# Reading a nanobody interface one variant at a time

The target is a DUF5640 domain-containing protein from Neptunitalea chrysea, or possibly one domain of it: MKKSIKYFCLIVMILIFRQGFSQQTTLQSFKAEIVGVWQSDEDAKYIIEFTDNGNRIDKYLGYSDTEYTYELTTGCDFEVVDGEDVKDIFLKTYENGSDSTCDIINNISTNNTLTTLSITGSNGKLYLFTKQ

The starting binder is a 120-residue nanobody (VHH): QVQLQESGGGLVQAGGSLRLSCAASGSTSSINATGWYRQAPGKQRELLASINKAGNTNYADSVKDRFTISRDNAKNTVYLQINSLKPEDTAVYYCNSLVFTRGLSAEEYWGQGTQVTVSS

Backbone model:
Amino acid sequence: MKKSIKYFCLIVMILIFRQGFSQQTTLQSFKAEIVGVWQSDEDAKYIIEFTDNGNRIDKYLGYSDTEYTYELTTGCDFEVVDGEDVKDIFLKTYENGSDSTCDIINNISTNNTLTTLSITGSNGKLYLFTKQ
Amino acid sequence: QVQLQESGGGLVQAGGSLRLSCAASGSTSSINATGWYRQAPGKQRELLASINKAGNTNYADSVKDRFTISRDNAKNTVYLQINSLKPEDTAVYYCNSLVFTRGLSAEEYWGQGTQVTVSS
């Protein structure tokens, strides 16, 4: 009984450590992959560009661009509910440097030559973008 | 959430001028840009001019010498000054407001339109 509890605690600690390391690796991968120009699948006139120096540029055909800054982070919420936030990677967008919103990046994936960005907005809605 | 009302249209002789107004109500602080469009009978609706929150403007090449877009933030109103009017400017003029949600979507709101008729 003492040995079984000790090994169970050790296994749990190893799994928690591996989960945190995997999340950080995914965060770094998404930071590289998000850079570029993304067309909304819902509205082809709506485009978001992410630059490698932290700018987000929202574009709508025929209108002047809207500029934000952004970062990808695991720390959008100061109060974390156990189990719900352990895997989340957020797109954090700043207006005027201090106001921010967070959206959950579900995945950035490539099938054949098509690269897709899947995001859950703060309103719970799913948004899909295709890399141009 | 955003309601737009155009005004200022009417009948004008060629060479004349009009100022169209687009008054916004509702969640006006969320508006990222406002554009003016027109649609003549049998033609596609075309974007003429736009102005964003920062005050940056864009114009269609066909009108950039004669049309001027401007904004009065205190009145939540966007104007289109249309000068040197020609009979081919006869159309219904619409304003459109664009709301970018930082939730990754763009929403458009349209007014009902105002008729401009240019007689020769």

The site spans target strands bearing Y46, Y60, Y68, E95, I119, Y127 and F129, together with loops that include G62, Y63 and S64. The nanobody meets it through its three CDR loops and some framework residues. Numbering is sequential along each chain rather than by an antibody scheme.

All structures and binding effects here are computational judgments from a structure prediction model, not measurements. Each variant mutates the baseline, the best nanobody so far, and is compared with it.

## 1. G103I

With G103I in CDR3, predicted binding is essentially unchanged. The glycine backbone hydrogen-bonds to target Y127, whereas isoleucine only grazes target D103. The added hydrophobic bulk seems to find little to rest against, and the baseline stands.

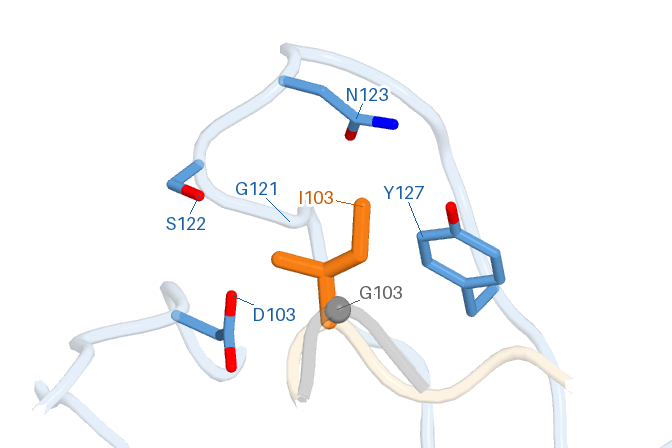
G103I near target D103 and Y127, with the old side chain gray, the new one orange and target residues blue. Only one of the repeated predictions is pictured each time, with dashes for its possible hydrogen bonds; the discussion ignores those that don't recur across predictions.

## 2. T57S

The CDR2 mutation T57S leaves predicted affinity about the same. Threonine and serine both just brush target S64, so the deleted methyl group probably does little at the interface. T57 stays.

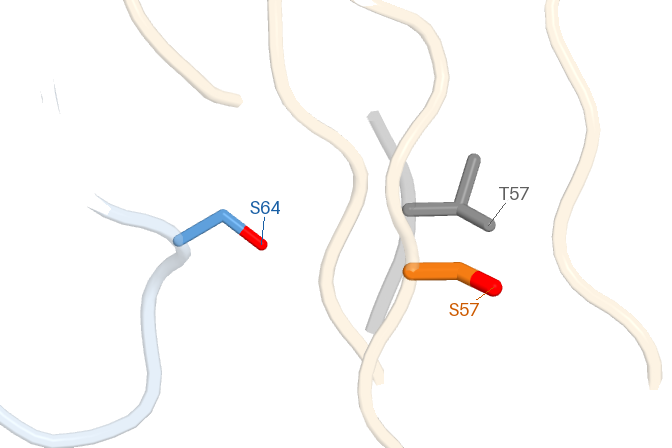
T57S beside target S64.

## 3. G103R

G103R is expected to enhance affinity. In place of glycine's backbone hydrogen bond to target Y127, the arginine's backbone bonds to target Y46 and R56. Its side chain lies against target Y68 and T93, hydrogen-bonds to T101 and forms a salt bridge with E95.

Arginine pairs a long aliphatic stem with a charged tip, which plausibly suits this aromatic and acidic patch in a way isoleucine cannot. R103 joins the baseline.

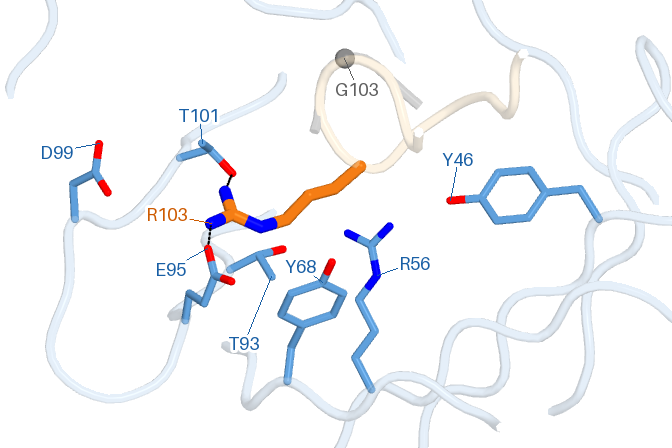
G103R among target Y46, R56, Y68, T93, E95 and T101, with the old binder laid onto the new pose.

## 4. G35A and L104P

Together, G35A in CDR1 and L104P in CDR3 underperform in silico. Alanine turns a marginal contact with target Y63 into packing. Proline keeps the leucine's contacts with target I119, Y127 and F129 but loses target D103.

Binder K53 gains a salt bridge with target E95, and binder S105 a backbone hydrogen bond to target Y46, yet these gains do not rescue the variant. Proline may fit the hydrophobic patch less well, though either mutation could be responsible. Neither is kept.

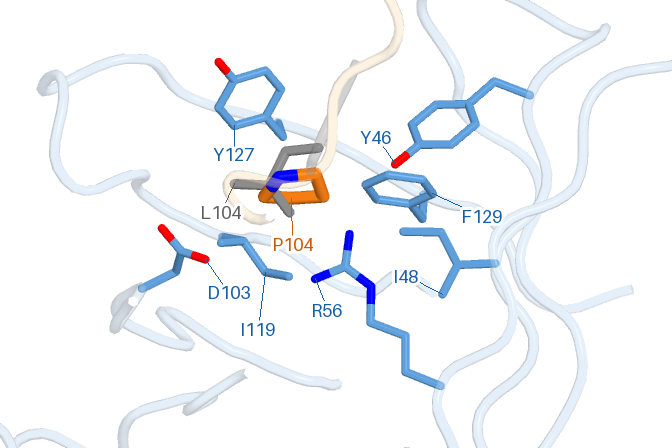
L104P against target D103, I119, Y127 and F129.

## 5. E108L

Predicted binding is improved by E108L in CDR3. Glutamate forms a salt bridge with target K45 and both hydrogen-bonds to and packs against target Y60. Leucine retains only the packing. Elsewhere, binder Y37 gains packing on target Y63 as binder A33 loses it, and binder K53 pairs with target E95.

Exposed salt bridges often contribute little because water competes for both charges, so a nonpolar partner for the Y60 ring may be worth more. L108 is carried forward.

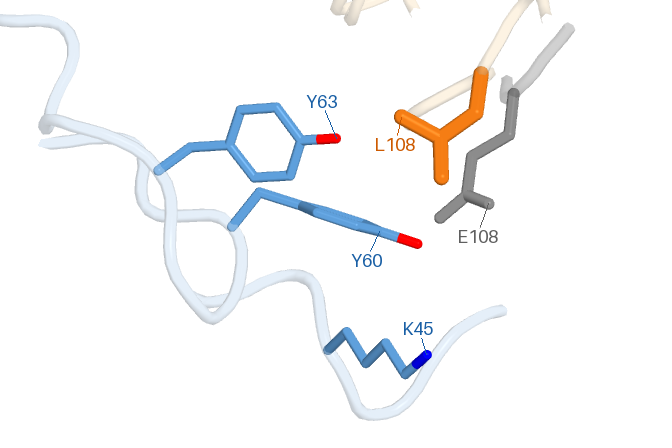
E108L near target K45, Y60 and Y63.

## 6. R102N and S105V

The CDR3 pair R102N and S105V outperforms the baseline in silico. Binder R102, which began at target Y68, T101 and E95, by now rests on target N123, and asparagine barely reaches that area. Valine packs against target Y127, which serine only skims.

Binder R103 also gains packing on target T101 and hydrogen bonds to the backbone of target T93 and D99. Removing the neighboring arginine may help it settle, but the credit cannot be divided here. Both mutations enter the baseline.

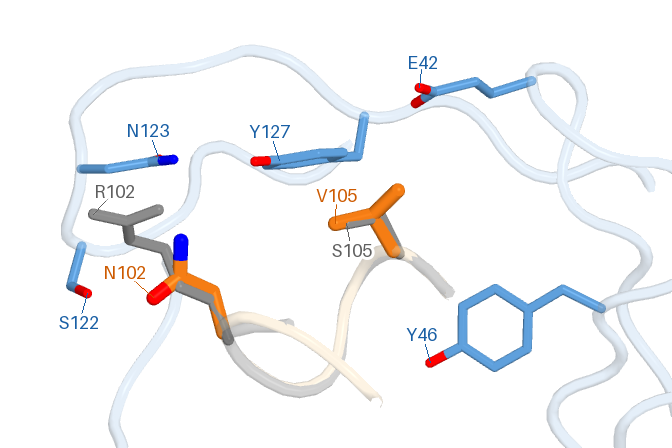
R102N and S105V near target E42, Y46, N123 and Y127.

## 7. F100L

F100L in CDR3 is expected to reduce affinity. Phenylalanine nestles among target Y46, D58, Y60 and T66, and leucine no longer reaches Y60. Binder L47 also loses target Y63, and binder R103 its bonds to the target backbone. A broad aromatic ring probably fills this tyrosine-lined space better, so F100 remains.

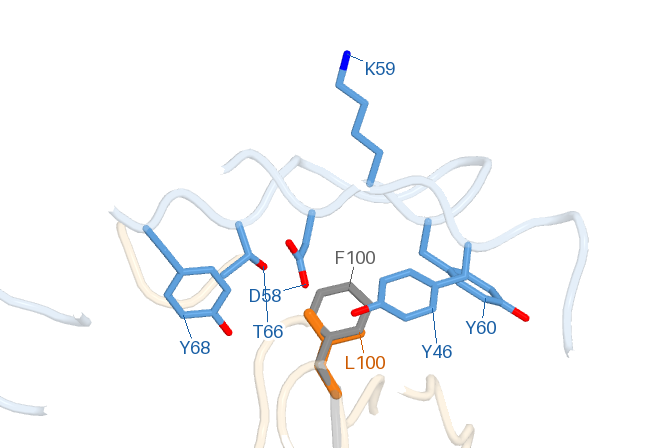
F100L among target Y46, D58, Y60 and T66.

## 8. L98P

Predicted binding falls sharply with L98P in CDR3. Leucine lies against both target Y60 and Y63, while the proline variant cannot be placed on the target with confidence. Proline restricts the backbone and lacks an amide hydrogen, so it may distort the loop as well as remove packing. The baseline keeps L98.

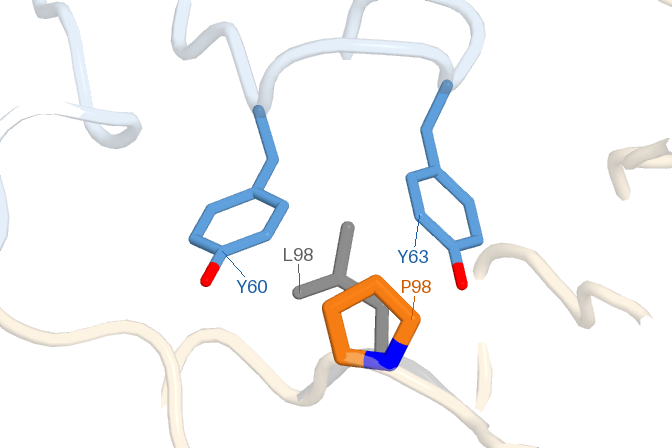
L98P beside target Y60 and Y63.

## 9. S50V

In CDR2, S50V underperforms by a wide margin in silico. Serine hydrogen-bonds to the backbone of target G62 and packs on Y63, whereas valine can only pack. Binder L47 loses target Y63, binder N56 its bond to target S64, and binder R103 its bond to target T93. A branched, nonpolar side chain may sit poorly so close to the target loop, and S50 is retained.

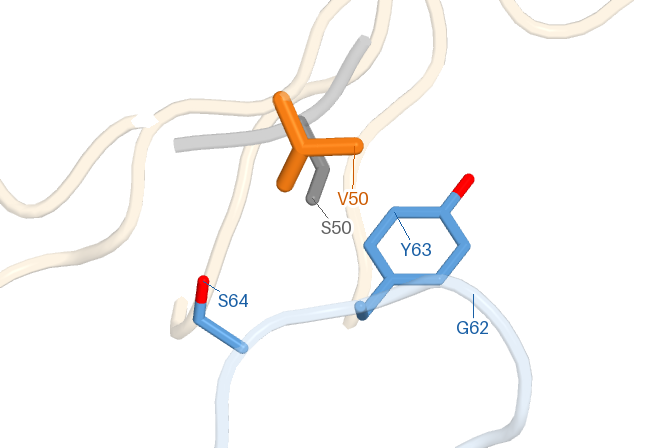
S50V at the target loop formed by G62, Y63 and S64.

## 10. K53S and L104S

Combining K53S in CDR2 with L104S is expected to reduce affinity greatly. Serine 53 has no steady contact to replace lysine's salt bridge with target E95. Serine 104 keeps target Y127 but loses D103, I119 and F129.

Binder R103 gains packing on target E95 but lets go of the target backbone, and binder L47 loses target Y63. The missing charge, the missing hydrophobic bulk or both could explain the drop. The pair is discarded.

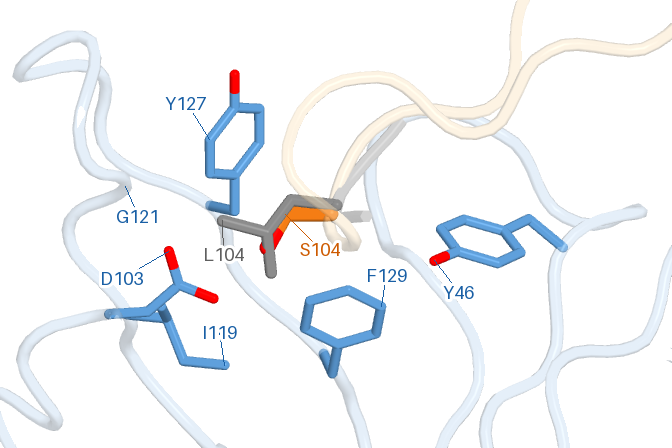
L104S facing target D103, I119, Y127 and F129.

## 11. R103G and V105T

With R103G and V105T, predicted binding is much reduced. Glycine preserves the backbone hydrogen bonds to target Y46 and R56 but gives up everything the arginine side chain supplies, including salt bridges with target E95 and D99. Threonine still packs on target Y127 and adds a hydrogen bond to E42.

Given variant 3, losing arginine is the likelier cause, although it is not isolated here. The baseline is unaltered.

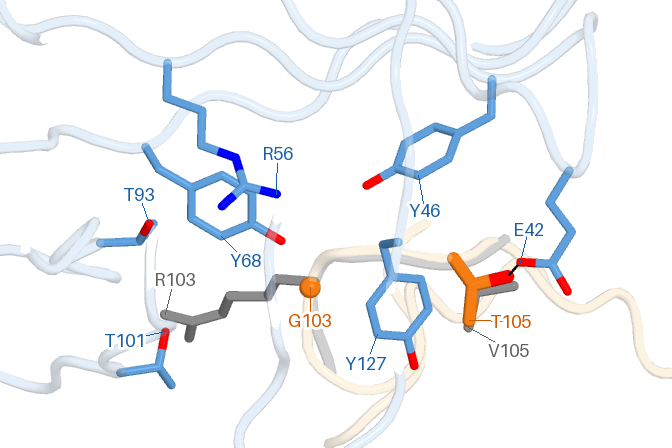
R103G and V105T with target E42, Y46, R56, Y68, T93, T101 and Y127.

## 12. N56K and L104P

N56K in CDR2, paired with L104P, strongly underperforms in silico. Lysine keeps the backbone hydrogen bond to target S64 and adds packing there. Proline again holds target I119, Y127 and F129 while losing D103, and binder R103 loses its links to target D99 and the T93 backbone.

Every variant so far that replaces L104 fares worse, which suggests leucine matters, but each includes another mutation. Neither change is adopted.

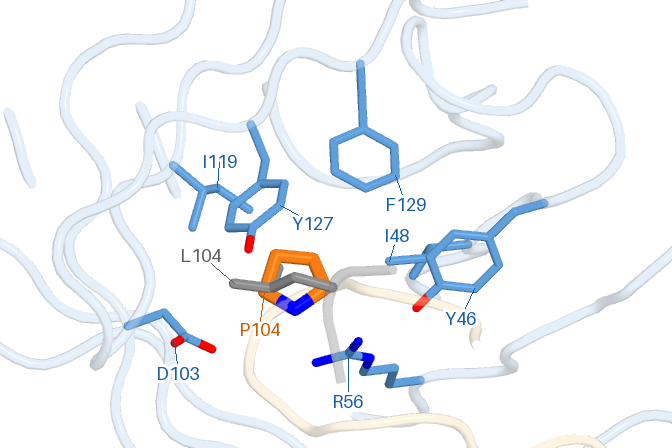
L104P near target R56, D103, I119, Y127 and F129.

## 13. T28I and V105S

T28I in CDR1 and V105S make no appreciable difference to predicted binding. Neither residue at position 28 touches the target consistently, and serine 105 now packs on target Y127 as valine does. This hints that R102N matters more than S105V in variant 6.

Binder S50 loses its hydrogen bond to target G62 without evident cost, so that bond alone may not explain variant 9. The baseline holds.

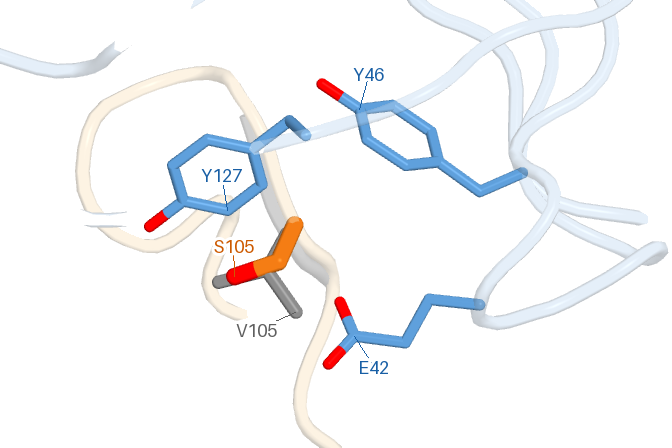
V105S near target E42, Y46 and Y127.

## 14. N102L

Predicted affinity stays level with N102L. Leucine packs on target N123, which asparagine only grazes. Binder R103 meanwhile loses its packing on target T101 and its bonds to the T93 and D99 backbone. Either the changes offset each other or these contacts count for little, and N102 stays.

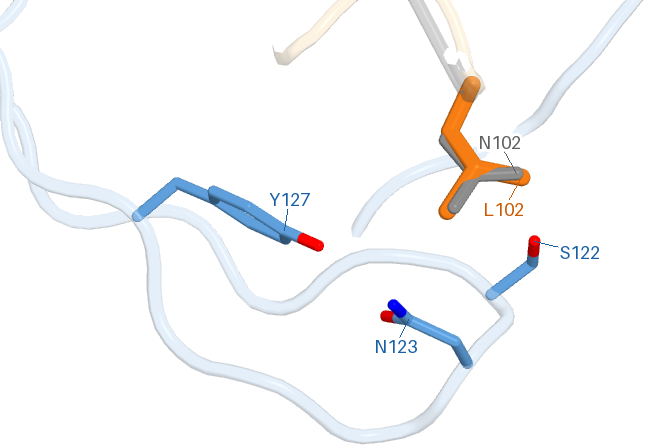
N102L beside target S122, N123 and Y127.

## 15. T34A

The CDR1 mutation T34A is expected to reduce affinity. Both side chains hardly touch target Y63. Binder R103 loses its bonds to the target backbone, but variant 14 tolerates that, so the contacts do not explain this result. T34 is kept.

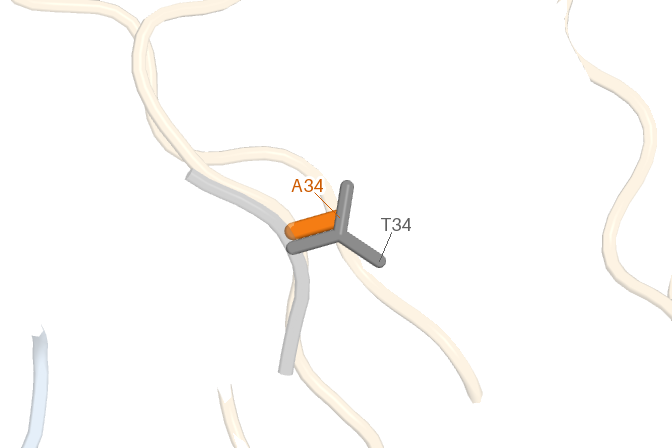
T34A, with no target residue close enough to be drawn.

## 16. L108E

L108E reduces predicted binding. Glutamate adds to leucine's packing on target Y60 by restoring the hydrogen bond to that residue and the salt bridge with target K45. However, binder Y37 loses packing on target Y63, and binder N56 and R103 lose bonds to target S64 and T93. This mirrors variant 5 and supports a nonpolar residue here, so L108 remains.

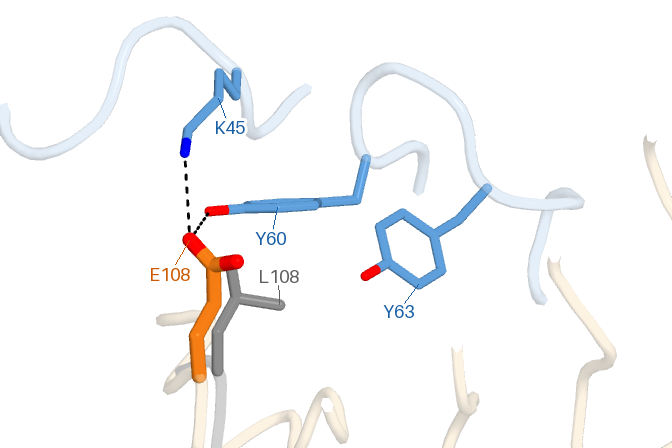
L108E with target K45, Y60 and Y63.

## The best design

The best design comes from variant 6 and carries R102N, G103R, S105V and E108L: QVQLQESGGGLVQAGGSLRLSCAASGSTSSINATGWYRQAPGKQRELLASINKAGNTNYADSVKDRFTISRDNAKNTVYLQINSLKPEDTAVYYCNSLVFTNRLVAELYWGQGTQVTVSS

It far outperforms the starting nanobody in silico, though its predicted interface is only moderately confident.

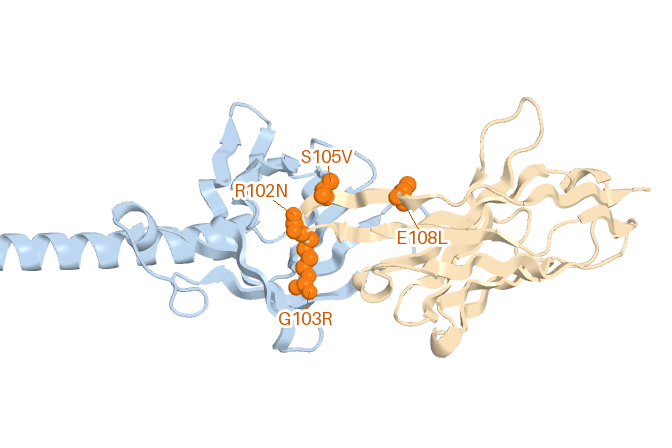
The final complex, with the target pale blue, the binder pale orange and side chains that differ from the start as orange spheres.

## What this target wants from a binder

The predictions favor a CDR3 that covers the target's tyrosines: leucine at 98 against Y60 and Y63, an aromatic ring at 100 among Y46 and Y60, and leucine rather than glutamate at 108 beside Y60. They favor arginine at 103, reaching past target Y68 to the acidic E95 and D99. Leucine at 104, against target I119, Y127 and F129, and lysine at 53, paired with target E95, also look worth keeping, though neither is tested alone.

Around the target's G62–S64 loop, the models favor a small polar serine at binder position 50, with binder Y37 and N96 hydrogen-bonding to target Y63. Threonine is preferred to alanine at binder position 34 for unclear reasons. Binder positions 28, 57, 102 and 105 appear more forgiving.

The predictions argue against proline at 98, valine at 50, shrinking 100 or 103 and, less certainly, proline or serine at 104. They also caution against adding a salt bridge for its own sake, since at position 108 simple packing is expected to serve better.